# Mutational analysis of a nanobody against a nuclear transport factor 2 family protein

Target, a nuclear transport factor 2 family protein from Bacteroidota: MTTQDVANRLVELMRMGQVQQVQEELYADDVTSTEPAHSPIPSATGKNAVMQKGAAFAAMIETRHGGSFSDAVVGGRYFSCAMTLDATFKEKGRMNLEEICVFEVKEGKIVSDQFFF

Starting nanobody: QVQLQESGGGLVQAGGSLRLSCTVSGRLSISSYLGWFRQAAGKGREFVAAMNVILGTTYHTDSVKGRFTISKDSAKNTMYLQMNSLKPEDTAVYYCAHLRYALNPRSPEEVDNWGQGTQVTVSS

Folding the sequences together gives this model.
């Protein structure tokens, strides 16, 4: 799979809400996930740790009110997407997330992701 | 836009207690901090306490540690500052603050939205 092929598949699955499938299908075993320094969500290394981080975040959501995932912009072995989420978090209240996601592809797999917000 | 409204200030004797409230409206980010700053007469605004809205991690300036407790009631969209063992040095205008993407939640320059302020006066 080319970088464009990986990007297209990720966007398709994310728009269907299939975050776990993205990570199972497209992430390399040694993937790194980097969060900004001000993020309450920690960075993680390894596919299992990244999937556990994602599942923990999803488990915090009581109600999803909306969200979006943009088409990808591809450059070399990288692609980026804009993501929004509007959700009520369990015992925490209604909150937004708006971010740019950047993914690095090697040998048809995502080897790193980074989030900017 | 996030809006903040404080209440609960007043006059209290040294050693006494007050609880400040801050009602929060508008949409918070998952990275947001809510906090309290104070401004004594003739001084700049200084950090008192803050909390991350998702994780609930709290921070307090050293001079209030063990005496002041920041908390949040998400059902009421209200943040509190419980102030115990008050000293005359705690006399100030107290401001509720929102910081959307703070790297340093202790810095007044990273505050995105301020409340109107509420006066706390501690008599000796």
């Amino acid at each position: 799979m080319t970088t464009q092929d990986v990007a297209n598949r990720l966007v398709e699955l994310m728009r269907m809400g299939q975050v776990q499938q993205v990570q199972e299908e497209l992430y390399a075993d040694d993937v790194t996930s980097t969060e900004p320094a001000h993020s309450p969500i920690p960075s993680a290394t390894g596919k299992n740790a990244v999937m556990q981080k994602g599942a923990a975040f999803a488990a915090m959501i009581e109600t999803r009110h909306g969200g979006s995932f943009s088409d990808a912009v591809v450059g070399g072995r990288y692609f980026s997407c804009a993501m929004t989420l509007d959700a009520t978090f369990k015992e925490k209240g209604r909150m937004n997330l708006e971010e740019i996601c950047v993914f690095e592809v090697k040998e048809g797999k995502i080897v790193s992701d980074q989030f900017f917000f | 836009q996030v809006q903040l409204q404080e209440s609960g200030g007043g006059l209290v004797q040294a050693g006494g207690s007050l609880r400040l409230s801050c009602t929060v409206s508008g949409r918070l980010s998952i990275s947001s901090y809510l906090g309290w700053f104070r401004q004594a007469a003739g001084k700049g605004r200084e950090f008192v306490a803050a909390m991350n809205v998702i994780l609930g991690t709290t921070y307090h300036t050293d001079s209030v540690k063990g005496r002041f407790t920041i908390s949040k009631d998400s059902a009421k969209n209200t943040m509190y500052l419980q102030m115990n063992s008050l000293k005359p040095e705690d006399t100030a205008v107290y401001y509720c603050a929102h910081l959307r993407y703070a790297l340093n939640p202790r810095s007044p320059e990273e505050v995105d939205n301020w409340g109107q302020g509420t006066q706390v006066t501690v008599s000796s």

Numbering is sequential along each chain. The site spans a target strand around Met95, Asn96 and Leu97, helical Phe57 and Met60, and loop residues including His38, Pro40 and the C-terminal Phe117. Initially, the binder's CDR1 pairs its backbone with Asn96, CDR2 lies against Met95 and Pro40, and CDR3 reaches His38. All structures and binding effects described here are computed, not measured.

## Step 1: Ile30→Val

Ile30→Val ranks worse than the starting design. In CDR1, Ile30 packs against target Phe57, Phe89, Met95 and Leu97 and forms a backbone hydrogen bond with Asn96. The valine variant cannot be placed reliably, perhaps because the shorter side chain underfills this hydrophobic patch.

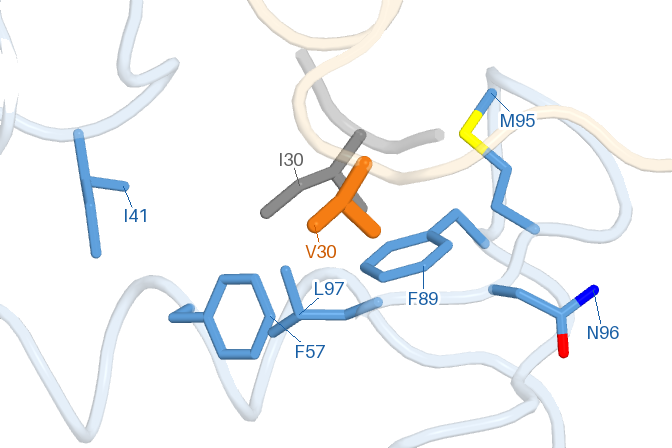
Ile30→Val near Phe57, Phe89, Met95 and Leu97, with the old side chain gray, the new one orange and target residues blue. In every panel, a dashed line is a polar contact in that particular model; the text goes by what most predictions agree on, which may be fewer bonds.

## Step 2: Tyr101→Asn

Tyr101→Asn is predicted to bind far better and is carried forward. This CDR3 tyrosine contacts target His38 and Phe117, whereas asparagine retains only His38. A smaller polar residue may fit more easily, although the contacts alone do not explain the gain.

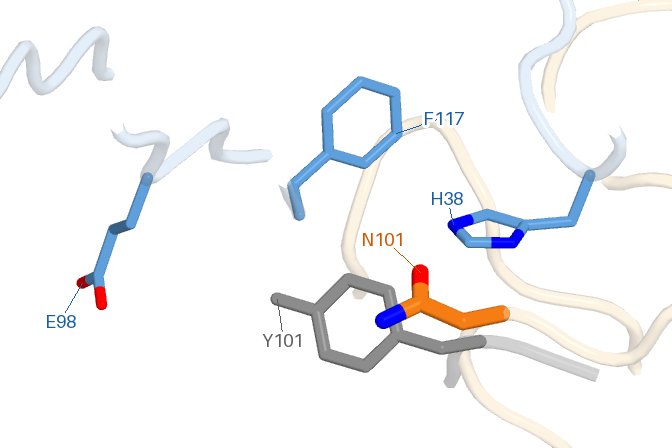
Tyr101→Asn with target His38, Glu98 and Phe117.

## Step 3: Ile30→Ser

Ile30→Ser is expected to reduce affinity sharply. In the best design so far, Ile30 also reaches target Pro40 and Ile41. Serine leaves the binding mode uncertain; like valine, it probably offers too little nonpolar surface.

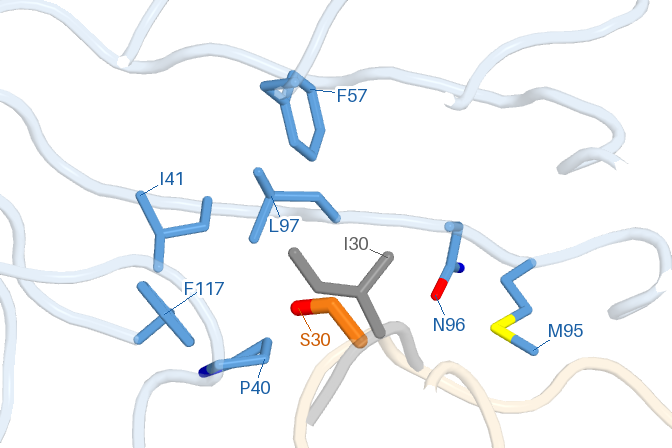
Ile30→Ser, overlaid on the earlier pose, with target Phe57, Met95, Asn96 and Leu97.

## Step 4: Val53→Ala

Val53→Ala ranks far worse. In CDR2, Val53 rests against target Met95, a hydrophobic contact that alanine may be too short to make. No dependable arrangement of the complex emerges.

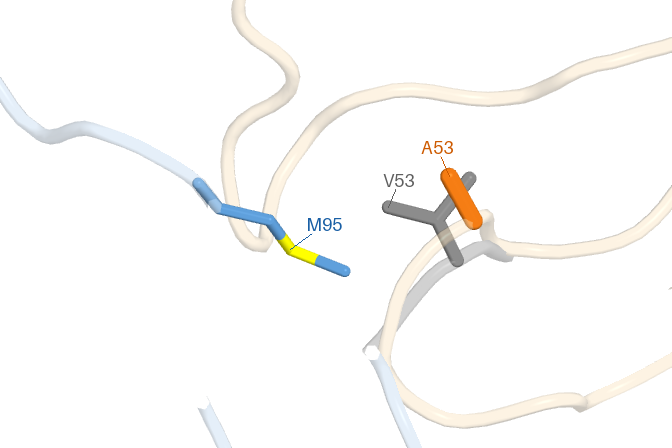
Val53→Ala, overlaid on the earlier pose, with target Met95.

## Step 5: Val53→Leu

Val53→Leu is predicted to be strongly deleterious. Leucine is hydrophobic enough for target Met95, yet the variant's placement is unresolved. Taken with alanine, this suggests that valine's size or β-branched shape matters here.

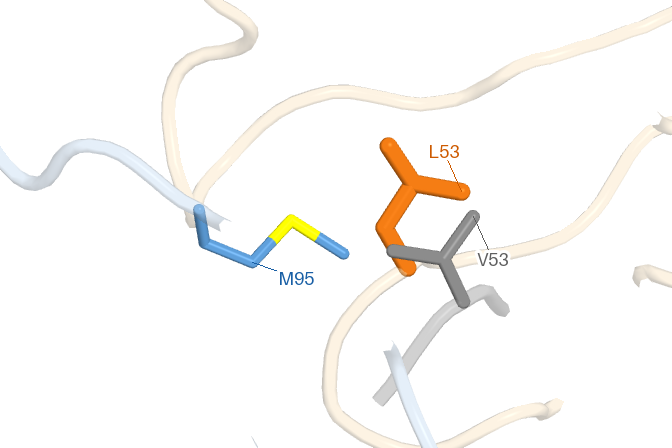
Val53→Leu beside target Met95.

## Step 6: Ser29→Asp

With Ser29→Asp, predicted binding is far worse. Ser29 in CDR1 only grazes target Met95 and Asn96, and the aspartate variant yields no trustworthy complex. A negative charge may be unwelcome near target Glu98.

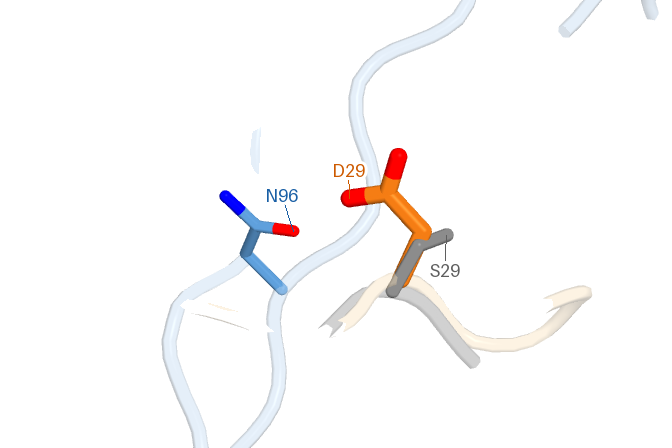
Ser29→Asp, overlaid on the earlier pose, with target Asn96.

## Step 7: Leu103→Ser

Leu103→Ser is expected to reduce affinity. Leu103 in CDR3 covers target Ala37 and His38, while serine makes no consistent contact. This loop apparently favors a larger nonpolar partner.

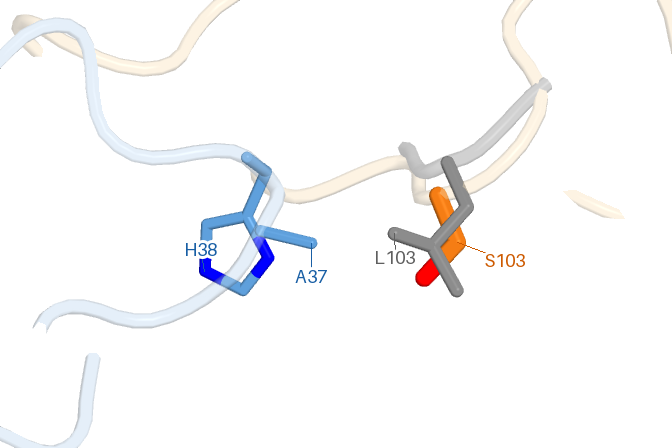
Leu103→Ser with target Ala37 and His38.

## Step 8: Ala102→Gly

Ala102→Gly ranks far worse. Either residue merely brushes target His38, but binder Ile54 loses its contacts with target Pro40 and Lys92. Glycine may loosen CDR3 and shift the binder as a whole.

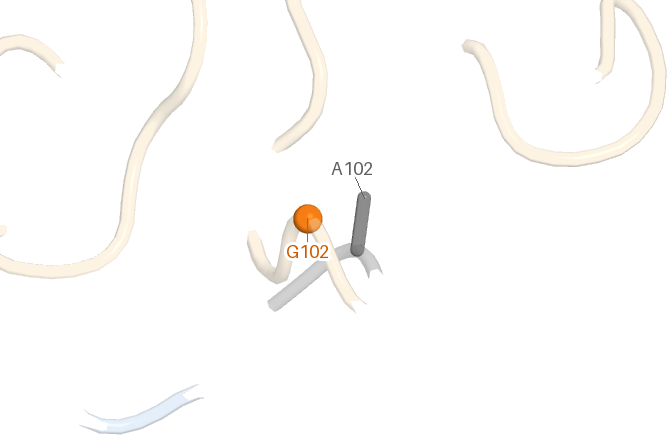
Ala102→Gly, with no target residue near enough to be drawn.

## Step 9: Asn101→Thr

Asn101→Thr is predicted to bind far worse. Threonine keeps the contact with target His38, but binder Leu103 separates from Ala37 and His38. Being small and polar seems insufficient at this position, and β-branching may distort CDR3.

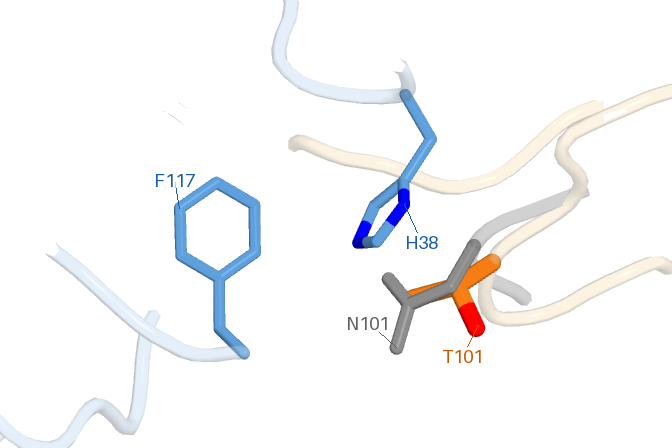
Asn101→Thr with target His38 and Phe117.

## Step 10: Leu55→Tyr

A large drop in affinity is expected for Leu55→Tyr. In CDR2, tyrosine preserves leucine's contact with target Pro40 and adds Met60, while binder Ile30 loses Pro40. The bulky ring may displace the neighboring packing.

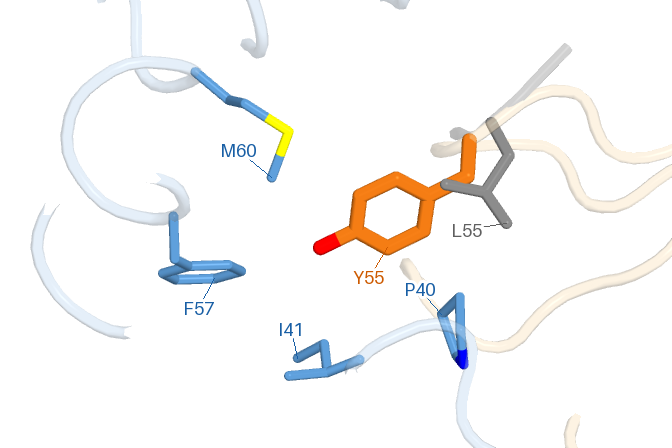
Leu55→Tyr with target Pro40, Ile41, Phe57 and Met60.

## Step 11: Ser29→His

Ser29→His is expected to enhance affinity and joins Asn101 in the best design so far. Where serine made only marginal contact, histidine lies against target Asn96, Leu97 and Phe117 and hydrogen-bonds to the Glu98 backbone. Its polar ring supplies both packing and bonding, which appears to outweigh binder Ile30 losing target Phe57.

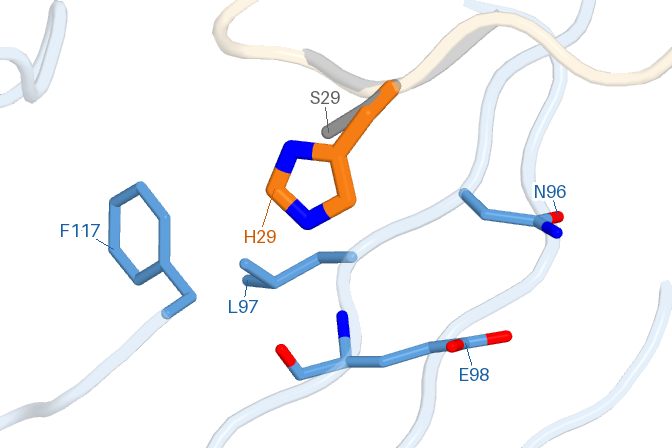
Ser29→His with target Asn96, Leu97, Glu98 and Phe117.

## Step 12: Asn101→Met

Asn101→Met ranks worse. With His29 present, Asn101 hydrogen-bonds to the backbone of target Phe117 as well as touching His38. Methionine packs against both but cannot replace the amide's bond, a plausible cause of the decline. Binder Ile30 regains Phe57, but binder Arg27 loses a hydrogen bond to Asn96, and His29 loses its packing there.

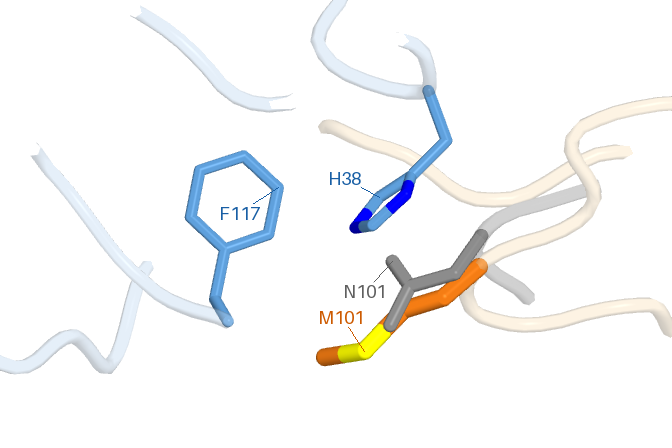
Asn101→Met with target His38 and Phe117.

## Step 13: His29→Trp

His29→Trp is predicted to be strongly deleterious. Tryptophan contacts target Asn96, Leu97 and Glu98 but lacks histidine's Phe117 contact and Glu98 hydrogen bond. Binder Ile54 gains a backbone hydrogen bond to Lys92, while Asn101 loses its bond to Phe117, Ile30 leaves Ile41 and Leu103 leaves Ala37. These scattered changes suggest the ring is too large.

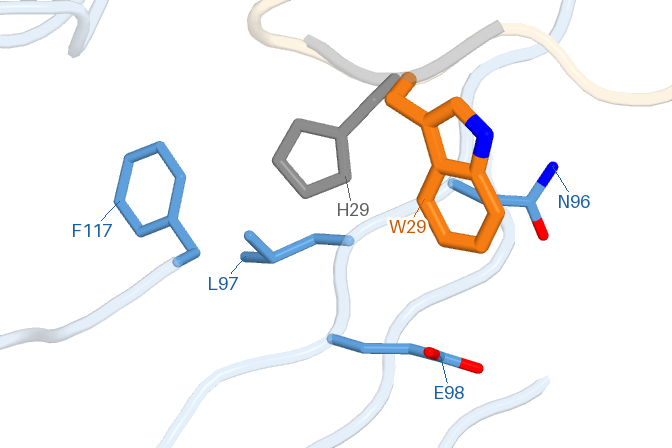
His29→Trp with target Asn96, Leu97, Glu98 and Phe117.

## Step 14: His29→Phe

For His29→Phe, predicted binding is worse. Phenylalanine touches target Asn96 and Glu98 but gives up Leu97, Phe117 and the hydrogen bond. Binder Arg27 moves its salt bridge from Asp86 to Glu98 and Leu28 gains a backbone bond to Asn96, while Ile30 loses Met95 and Asn101 loses its Phe117 bond. Aromatic character alone seems unable to replace histidine.

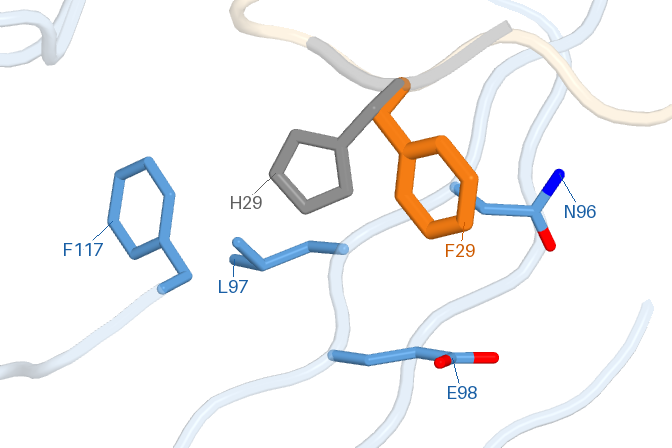
His29→Phe with target Asn96, Leu97, Glu98 and Phe117.

## Step 15: Ile54→Leu

Ile54→Leu is predicted to be beneficial and is retained. At this CDR2 position, both isomers contact target Pro40, Met60, Phe89 and Met95, and leucine drops Lys92. Its branching may suit the hydrophobic surface better, though no new contact accounts for the improvement.

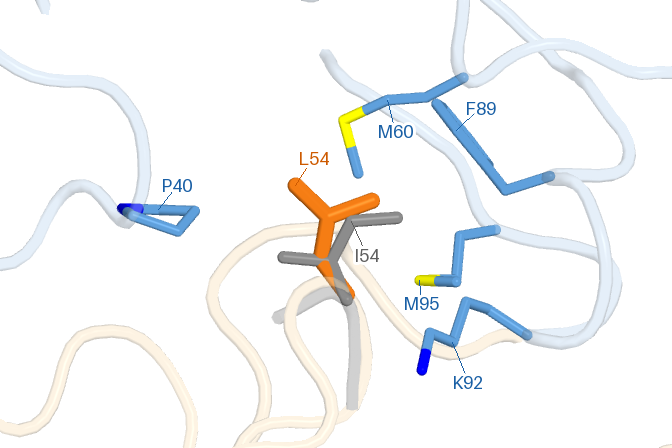
Ile54→Leu with target Pro40, Met60, Phe89, Lys92 and Met95.

## Step 16: Gly56→Thr

Gly56→Thr ranks worse than the best design so far. Gly56 in CDR2 scarcely reaches target Lys92, whereas threonine packs against it. The added contact does not explain the decline; the loop may need glycine's backbone freedom.

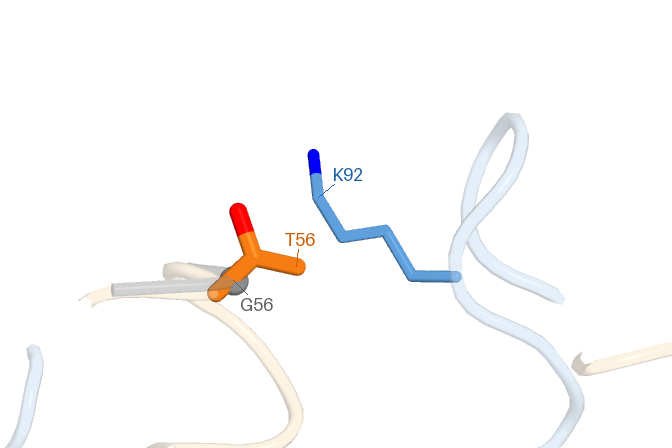
Gly56→Thr beside target Lys92.

## Resulting design

The best design overall carries Ser29→His/Ile54→Leu/Tyr101→Asn. It ranks far better than the start, and its interface is predicted with confidence.

Final nanobody: QVQLQESGGGLVQAGGSLRLSCTVSGRLHISSYLGWFRQAAGKGREFVAAMNVLLGTTYHTDSVKGRFTISKDSAKNTMYLQMNSLKPEDTAVYYCAHLRNALNPRSPEEVDNWGQGTQVTVSS

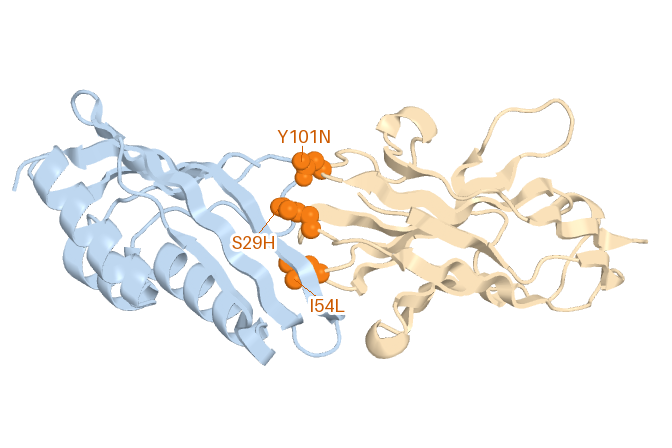
The final complex, with the target pale blue, the binder pale orange and the mutated side chains as orange spheres.

## What the predictions favor

The predictions favor closely fitted aliphatic side chains on the target surface formed by Pro40, Met60, Phe89, Met95 and Leu97: binder Ile30, Val53, Leu54 and Leu55. Binder Leu103 plays a similar role at target Ala37 and His38.

Beside this core, they favor polar side chains that reach the target backbone, with binder His29 bonding to Glu98 and Asn101 to Phe117. The final model also keeps the backbone pairing of binder Leu28 and Ile30 with Asn96, the salt bridge from Arg27 to Asp86, and bonds from framework Lys72 and Ser74 to the Lys92 backbone, although positions 27, 28, 72 and 74 are untested.

In the binder, the predictions disfavor smaller residues at 30, 102 and 103, alanine or leucine at 53, tyrosine at 55 and threonine at 56. They also disfavor aspartate or rings larger than histidine's at 29, and tyrosine, threonine or methionine at 101. Added contact alone is a poor guide, and shape and hydrogen bonding appear to matter more.